Designing a minibinder against uracil-DNA glycosylase

Uracil-DNA glycosylase is a repair enzyme that removes uracil from DNA. The site considered here consists mostly of loops, with nonpolar side chains lying among polar and charged ones.

Target sequence: MGETWLKALSPEFQKSYFTQLKKFLLAEHTSSTVYPSVDNIYSWSRLTPLDQVKVVILGQDPYHDVGQAHGLSFSVLPPTRPPPSLKNIYKQLETDFPGFKAPKTGDLSPVAKQGVLWLNTSLTVRAHKAGSHARKGWETFTTQVIRAVLQRKNANQAGVVFMAWGLPAQKTFSTIGIDQKKHLLLKSAHPSPLSAHKGFLGNGHFRKANEWLSEKYGKDAEIDWTLLK

Starting minibinder, 89 residues: EDYADFFLNDDDDDDDVDYLFDDDDDAGSPLSKLRKKIFKAAVKLSKKIVKEYKRRGASEEEIEQLGRTLHDILTKIYDKLNRIVEALQ

Modelled complex:
Amino acid sequence: MGETWLKALSPEFQKSYFTQLKKFLLAEHTSSTVYPSVDNIYSWSRLTPLDQVKVVILGQDPYHDVGQAHGLSFSVLPPTRPPPSLKNIYKQLETDFPGFKAPKTGDLSPVAKQGVLWLNTSLTVRAHKAGSHARKGWETFTTQVIRAVLQRKNANQAGVVFMAWGLPAQKTFSTIGIDQKKHLLLKSAHPSPLSAHKGFLGNGHFRKANEWLSEKYGKDAEIDWTLLK
Amino acid sequence: EDYADFFLNDDDDDDDVDYLFDDDDDAGSPLSKLRKKIFKAAVKLSKKIVKEYKRRGASEEEIEQLGRTLHDILTKIYDKLNRIVEALQ
């Protein structure tokens, strides 16, 4: 867990739901392979300090096949090729920024370090079993991650862009209640190959996010997506 | 319910995935046309499976999990078909 998040999130570790989640995860690790590895569950917190969050993107659960998940939603490390949803994210980035050229790799760490929080609602998954760790307590914890962003006391750049791709992410942010006087909430279909035609492709979210960040905080606040190589 | 909704909405659903194949460099080739036909058939089968489970009284939660499973399978089929076409050209 990254240090900037510990003060905000340490109260959660003592709650009964988190104790039950740890018991469930111990049993899963004993009987199954679990992704990502234990060291990578909180990669998002180390790469994106709490006070540096500019954009929040919420996926559902980690990739569940070998060599994929490393603790950032949608992101994969070499030699794993970008999965289909990430290819659609790259297509939209090419539309939003004519100078962007989709890389052959899928590591989103360079933009995570600039303040893009690549979060999932569930932070673990049993190998080959999509959704297998849903409703085991991760959703309560990741709600508190999002609330920590909303309640941070550093006023330097307090407003954040939220990208709600697909109905589950939209429902999560709706339930939390995003103050749209302070934050930007962008909604669209999910980048999955099965849904991207229904409004992800053409959504302009990366351009709109940089326009909003630049208007609020100046040009230097923008995310430089060309660092993805 | 996002996963279940994809498979339960059947009006123009066969055409929802046409965009995946229309921008290929080899669009219109026999191999590319076969890939599109295979994937669309897999989508149609998946929709029938979800509707049958619903008809047999599966719970809302069971249908959502089935949708997640079928979405994962279809995504893997799509990726595998693309790799096969790439390897044969």

Initially, the binder's fourth helix runs past the target's His64, Pro84 and Leu194, while its other three helices reach the target loop around Leu194. All structures and binding effects described here are computational predictions, with no experimental measurements behind them. Each design modifies the running best, which begins as the starting sequence.

1. Problem: Thr75, in the binder's fourth helix, rests against target Pro84. What does T75V do? Solution: Predicted binding is stronger, and this design becomes the running best. Val75 still meets Pro84, and binder Asp16 gains a backbone hydrogen bond to target His197. A methyl in place of a hydroxyl may suit the nonpolar proline ring, though the local contacts reveal no clear cause.

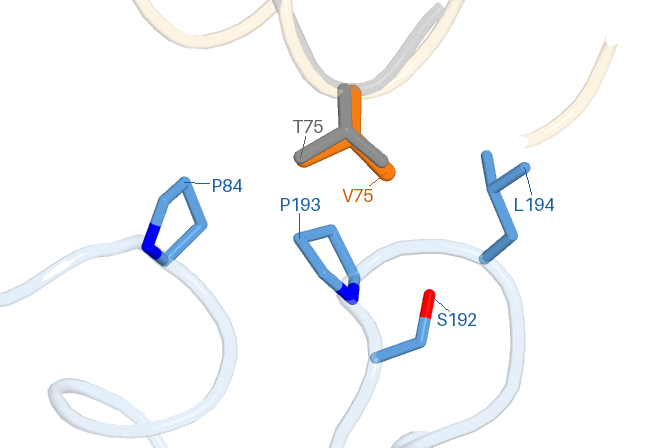
T75V, with the old side chain in gray, the new one in orange, and target Pro84, Ser192, Pro193 and Leu194 in blue. Throughout, dashed lines are the polar contacts of just the one model drawn; the description keeps to bonds found in a majority of the models.

2. Problem: In the binder's first helix, Asp5 grazes target Leu167 and Phe6 lies against target Leu194. How do D5L and F6L fare together? Solution: The design underperforms in silico and is set aside. Leu5 settles against Leu167, but Leu6 leaves Leu194 and only brushes target Lys198. Losing the aromatic ring may cost more than the new contact returns, although either substitution could be responsible.

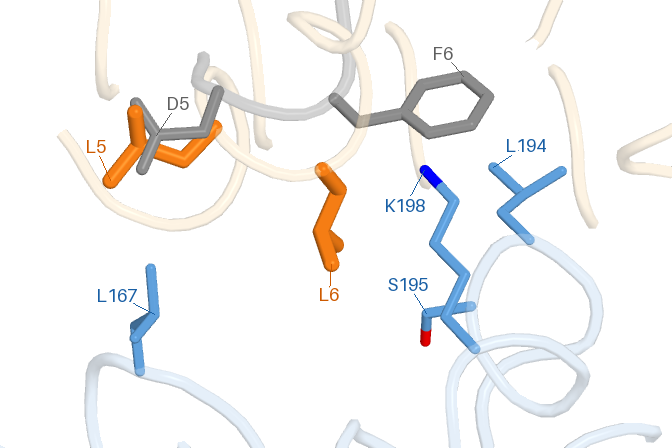
D5L and F6L with target Leu167, Leu194, Ser195 and Lys198.

3. Problem: Binder loop residue Asp2 touches target Leu167 and forms a salt bridge with Lys171. Tyr19, in the binder's second helix, hydrogen-bonds to the backbone of target Pro193 and contacts His197 and Leu201. What follows from D2E and Y19K? Solution: The pair ranks higher and is carried forward. Glu2 lies against Leu167 and Pro168 without the salt bridge, while Lys19 contacts His197 and makes a backbone hydrogen bond to it. Binder Leu20 also reaches His197, though Phe6 loses its Leu194 contact and Asp16 its hydrogen bond. A better fit around His197 is one possible explanation, but neither substitution is tested alone.

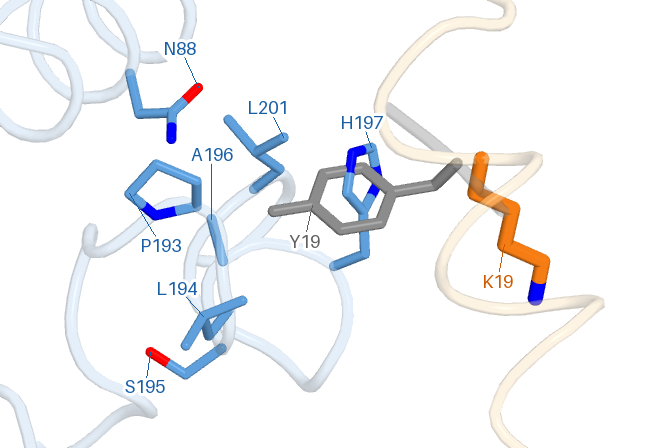
Y19K with nearby target residues, including Pro193, His197 and Leu201.

4. Problem: Leu74, in the binder's fourth helix, presses against target Leu194. Does L74I make a difference? Solution: Predicted binding is reduced, so Leu74 stays. Ile74 still touches Leu194 and binder Phe6 regains it, but binder Phe39 loses it, and binder Arg68 loses a salt bridge with target Asp61. Isoleucine branches closer to the backbone, which may disturb how the surrounding side chains fit.

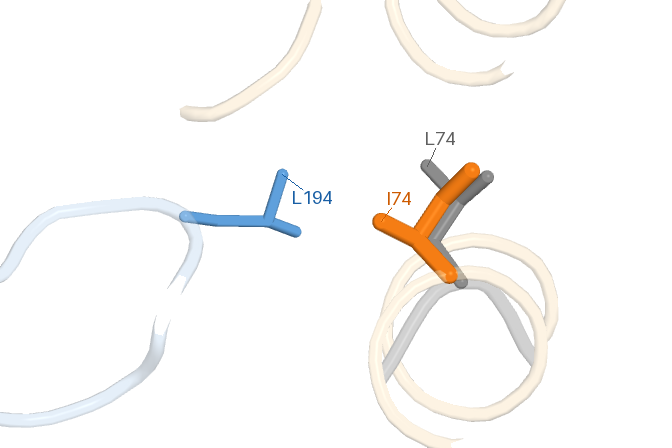
L74I beside target Leu194.

5. Problem: Leu20, in the binder's second helix, contacts target Pro193 and His197, while Ile63 in the fourth has no lasting target contact. What is the effect of L20I with I63V? Solution: This design outperforms the running best in silico and replaces it. Ile20 keeps His197 and trades Pro193 for Leu194, and Val63 remains off the interface. Closer packing around Leu194 could explain the gain, but an indirect effect of Val63 cannot be excluded.

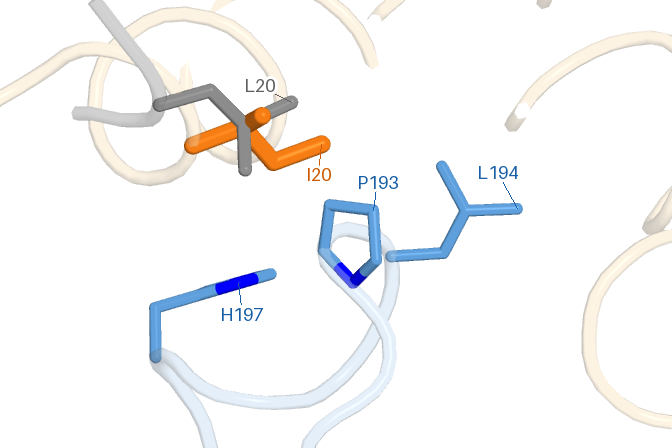
L20I with target Pro193, Leu194 and His197.

6. Problem: Binder Glu2 lies against target Leu167 and Pro168, and Asp16, in the binder's second helix, forms a salt bridge with target Lys198. Where do E2D and D16L lead? Solution: Predicted binding is essentially unchanged, and the running best stands. Asp2 only skims Leu167, Leu16 lightly touches target Leu194 and His197, and the salt bridge is gone. Either the lost contacts matter little or the substitutions offset each other.

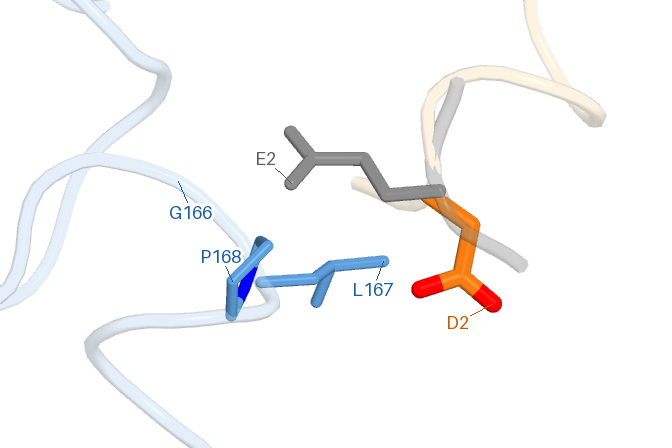
E2D with target Gly166, Leu167 and Pro168.

7. Problem: Binder loop residue Ala27 has no stable target contact, while binder Val75 now touches target Pro84, Pro193 and Leu194. How does A27E with V75T compare? Solution: It ranks about level, and neither substitution is kept. Glu27 finds no partner, and Thr75 retains both prolines but not Leu194. Valine's earlier advantage may depend on its surroundings, or Glu27 may mask its loss.

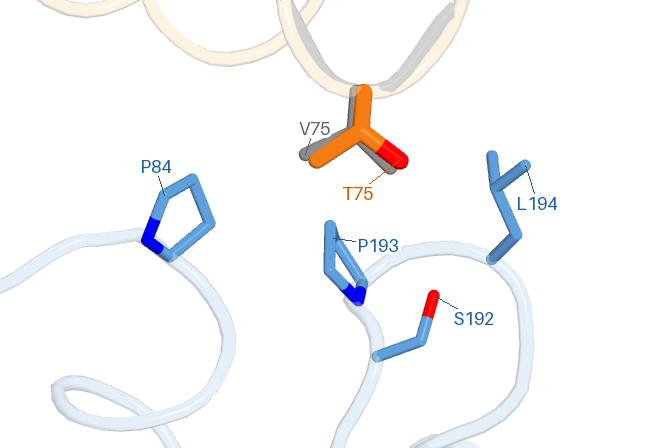
V75T with target Pro84, Ser192, Pro193 and Leu194.

8. Problem: Binder Glu2 still meets target Leu167 and Pro168, and binder Asp16 still pairs with target Lys198. What happens with E2Y and D16L? Solution: Predicted binding is improved, and both enter the running best. Tyr2 lies against Leu167 and Pro168, Leu16 again only grazes the target, and binder Ile20 loses target His197. This design differs from design 6 only at position 2, so tyrosine is favored over aspartate there, plausibly because its broad ring better covers the nonpolar patch. The contribution of Leu16 remains uncertain.

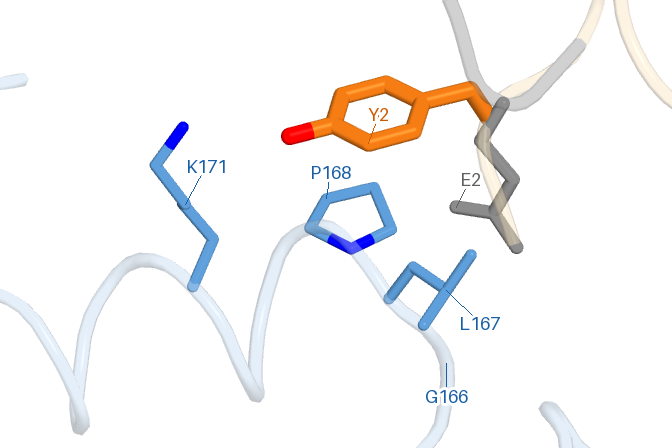
E2Y with target Gly166, Leu167, Pro168 and Lys171.

9. Problem: Asp11 sits in a binder loop without a regular target partner. What does D11E change? Solution: The ranking hardly moves, so Asp11 remains. The longer Glu11 forms a salt bridge with target Lys198. Such a pair may gain little overall, since both charges give up some favorable contact with water.

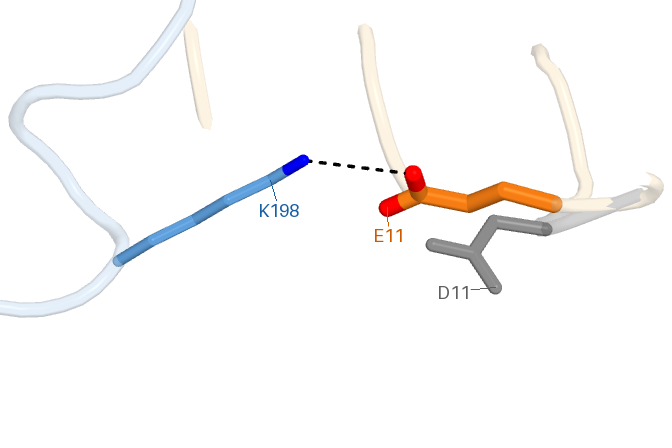
D11E beside target Lys198.

10. Problem: Asn9, another binder loop residue, makes no sustained contact with the target. How does N9S perform? Solution: Predicted binding stays about the same, and the substitution is dropped. Ser9 is likewise out of contact. Binder Tyr3 gains packing and a hydrogen bond with target Gln60, without evident benefit.

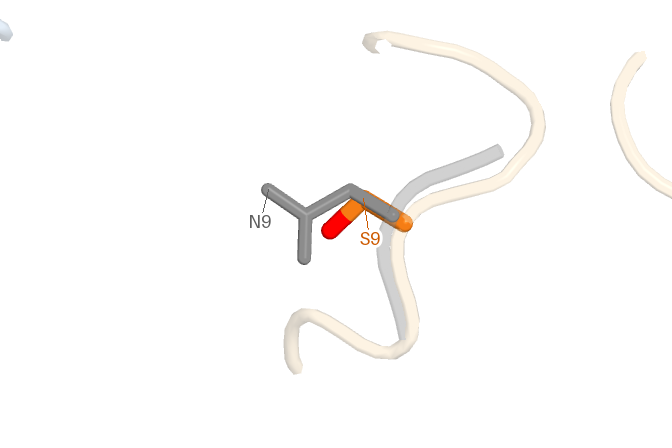
N9S, with no target residue near enough to be drawn.

11. Problem: Binder Lys19 rests on target His197, and Phe39, in the binder's third helix, on target Leu194. What comes of K19Y with F39D? Solution: Predicted binding is much weaker, and the running best is retained. Tyr19 still meets His197, but Asp39 has no lasting target contact. The binder shifts on the target, separating its Tyr2 from Leu167 and breaking salt bridges to target Lys91 and Asp61. Since earlier designs accommodate Tyr19, the likelier cause is a charge replacing a nonpolar ring beside Leu194, though the pair does not prove it.

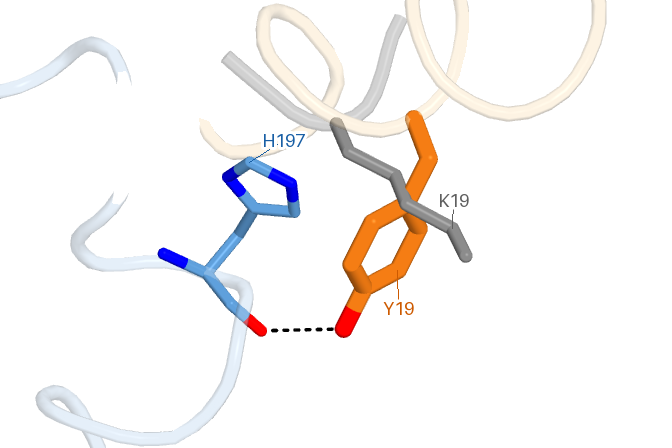
K19Y beside target His197.

12. Problem: Glu1, at the binder's tip, brushes several target residues, including Leu167 and Lys198. Glu61, in its fourth helix, lies against target Arg135 and forms a salt bridge with it. What do E1F and E61Q do? Solution: The design performs comparably in silico and is not adopted. Phe1 has no settled contact, while Gln61 stays against Arg135 without the charge pairing. That salt bridge therefore seems dispensable.

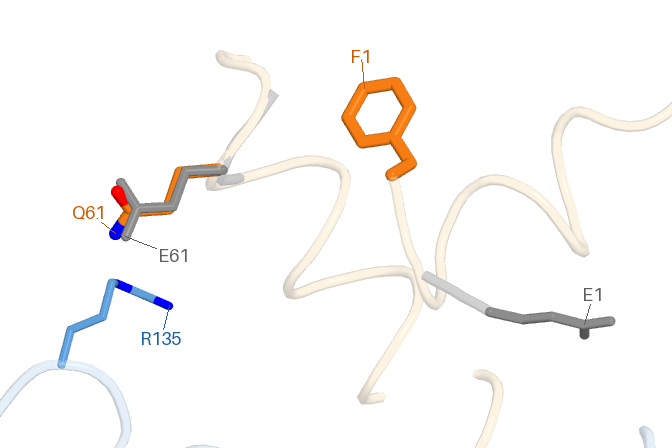
E1F and E61Q with target Arg135, the previous binder superimposed on the new pose.

13. Problem: Binder loop residue Asp23 forms a salt bridge with target Lys91, as binder Glu61 does with target Arg135. How do D23N and E61D affect the design? Solution: There is no appreciable change in predicted binding, and the running best holds. The neutral Asn23 and shorter Asp61 of the binder only graze those partners, and both bridges disappear. These charge pairs probably contribute little.

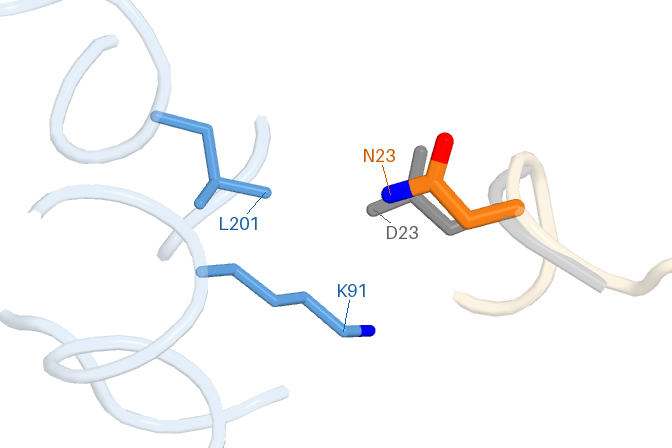
D23N with target Lys91 and Leu201.

14. Problem: Binder Phe6 touches target Leu194 in the running best. Arg68, in the binder's fourth helix, forms a salt bridge with target Asp61 and leans on target Ala130. What results from F6R and R68Q? Solution: The design ranks far lower and is discarded. Arg6 merely brushes target Leu167, and Gln68 skims Ala130 and Gly131 with no salt bridge. Binder Phe7 now reaches Leu194, but binder Tyr2 loses Leu167. Removing the ring, the charge pair or both may account for the drop.

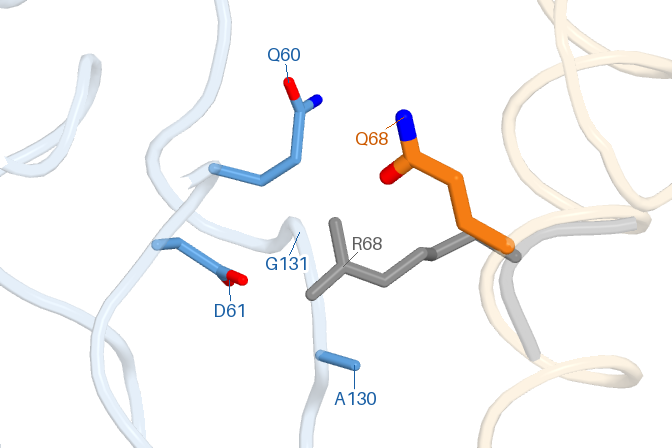
R68Q with target Gln60, Asp61, Ala130 and Gly131.

15. Problem: Arg35, in the binder's third helix, has no persistent target contact. Does R35K alter predicted binding? Solution: It is about the same, and Arg35 is retained. Lys35 also stays off the interface, where exchanging one positive side chain for another presumably matters little.

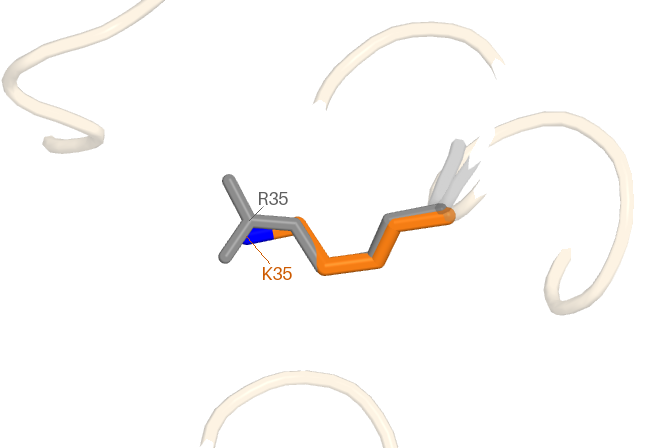
R35K, with no target residue close enough to show.

The overall best is design 8, which carries D2Y, D16L, Y19K, L20I, I63V and T75V relative to the start. It ranks far higher than the starting design, and its interface is predicted with confidence.

Final sequence: EYYADFFLNDDDDDDLVDKIFDDDDDAGSPLSKLRKKIFKAAVKLSKKIVKEYKRRGASEEEVEQLGRTLHDILVKIYDKLNRIVEALQ

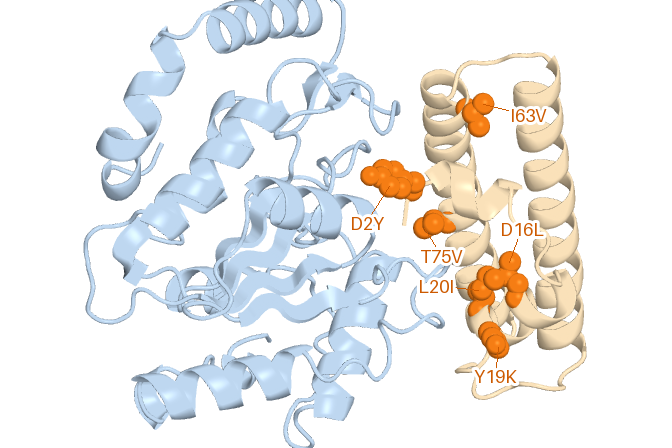
The final complex, with the target in pale blue, the binder in pale orange and side chains that differ from the start as orange spheres.

The predictions favor a binder that surrounds target Leu194 with nonpolar side chains, here Phe6, Ile20, Phe39, Leu74 and Val75. Shape counts too: leucine is preferred to isoleucine at binder position 74, while valine's edge over threonine at 75 appears in only one of two comparisons. At position 2, tyrosine is favored against target Leu167 and Pro168. Binder Lys19, beside target His197, and Ile20 each arrive in a higher-ranking pair, so their individual value is less certain.

Along the fourth helix, the modelled polar contacts join binder Arg68 to target Asp61, binder His71 to target Ser192, and binder Asp72 and Lys76 to target His64. Of these, only Arg68 is varied, and never alone. Salt bridges to target Lys91, Arg135 and Lys198 appear to offer little. The predictions argue most strongly against designs that put a charge in place of binder Phe6 or Phe39 or give up Arg68, with the caution that each of those changes comes with a second substitution.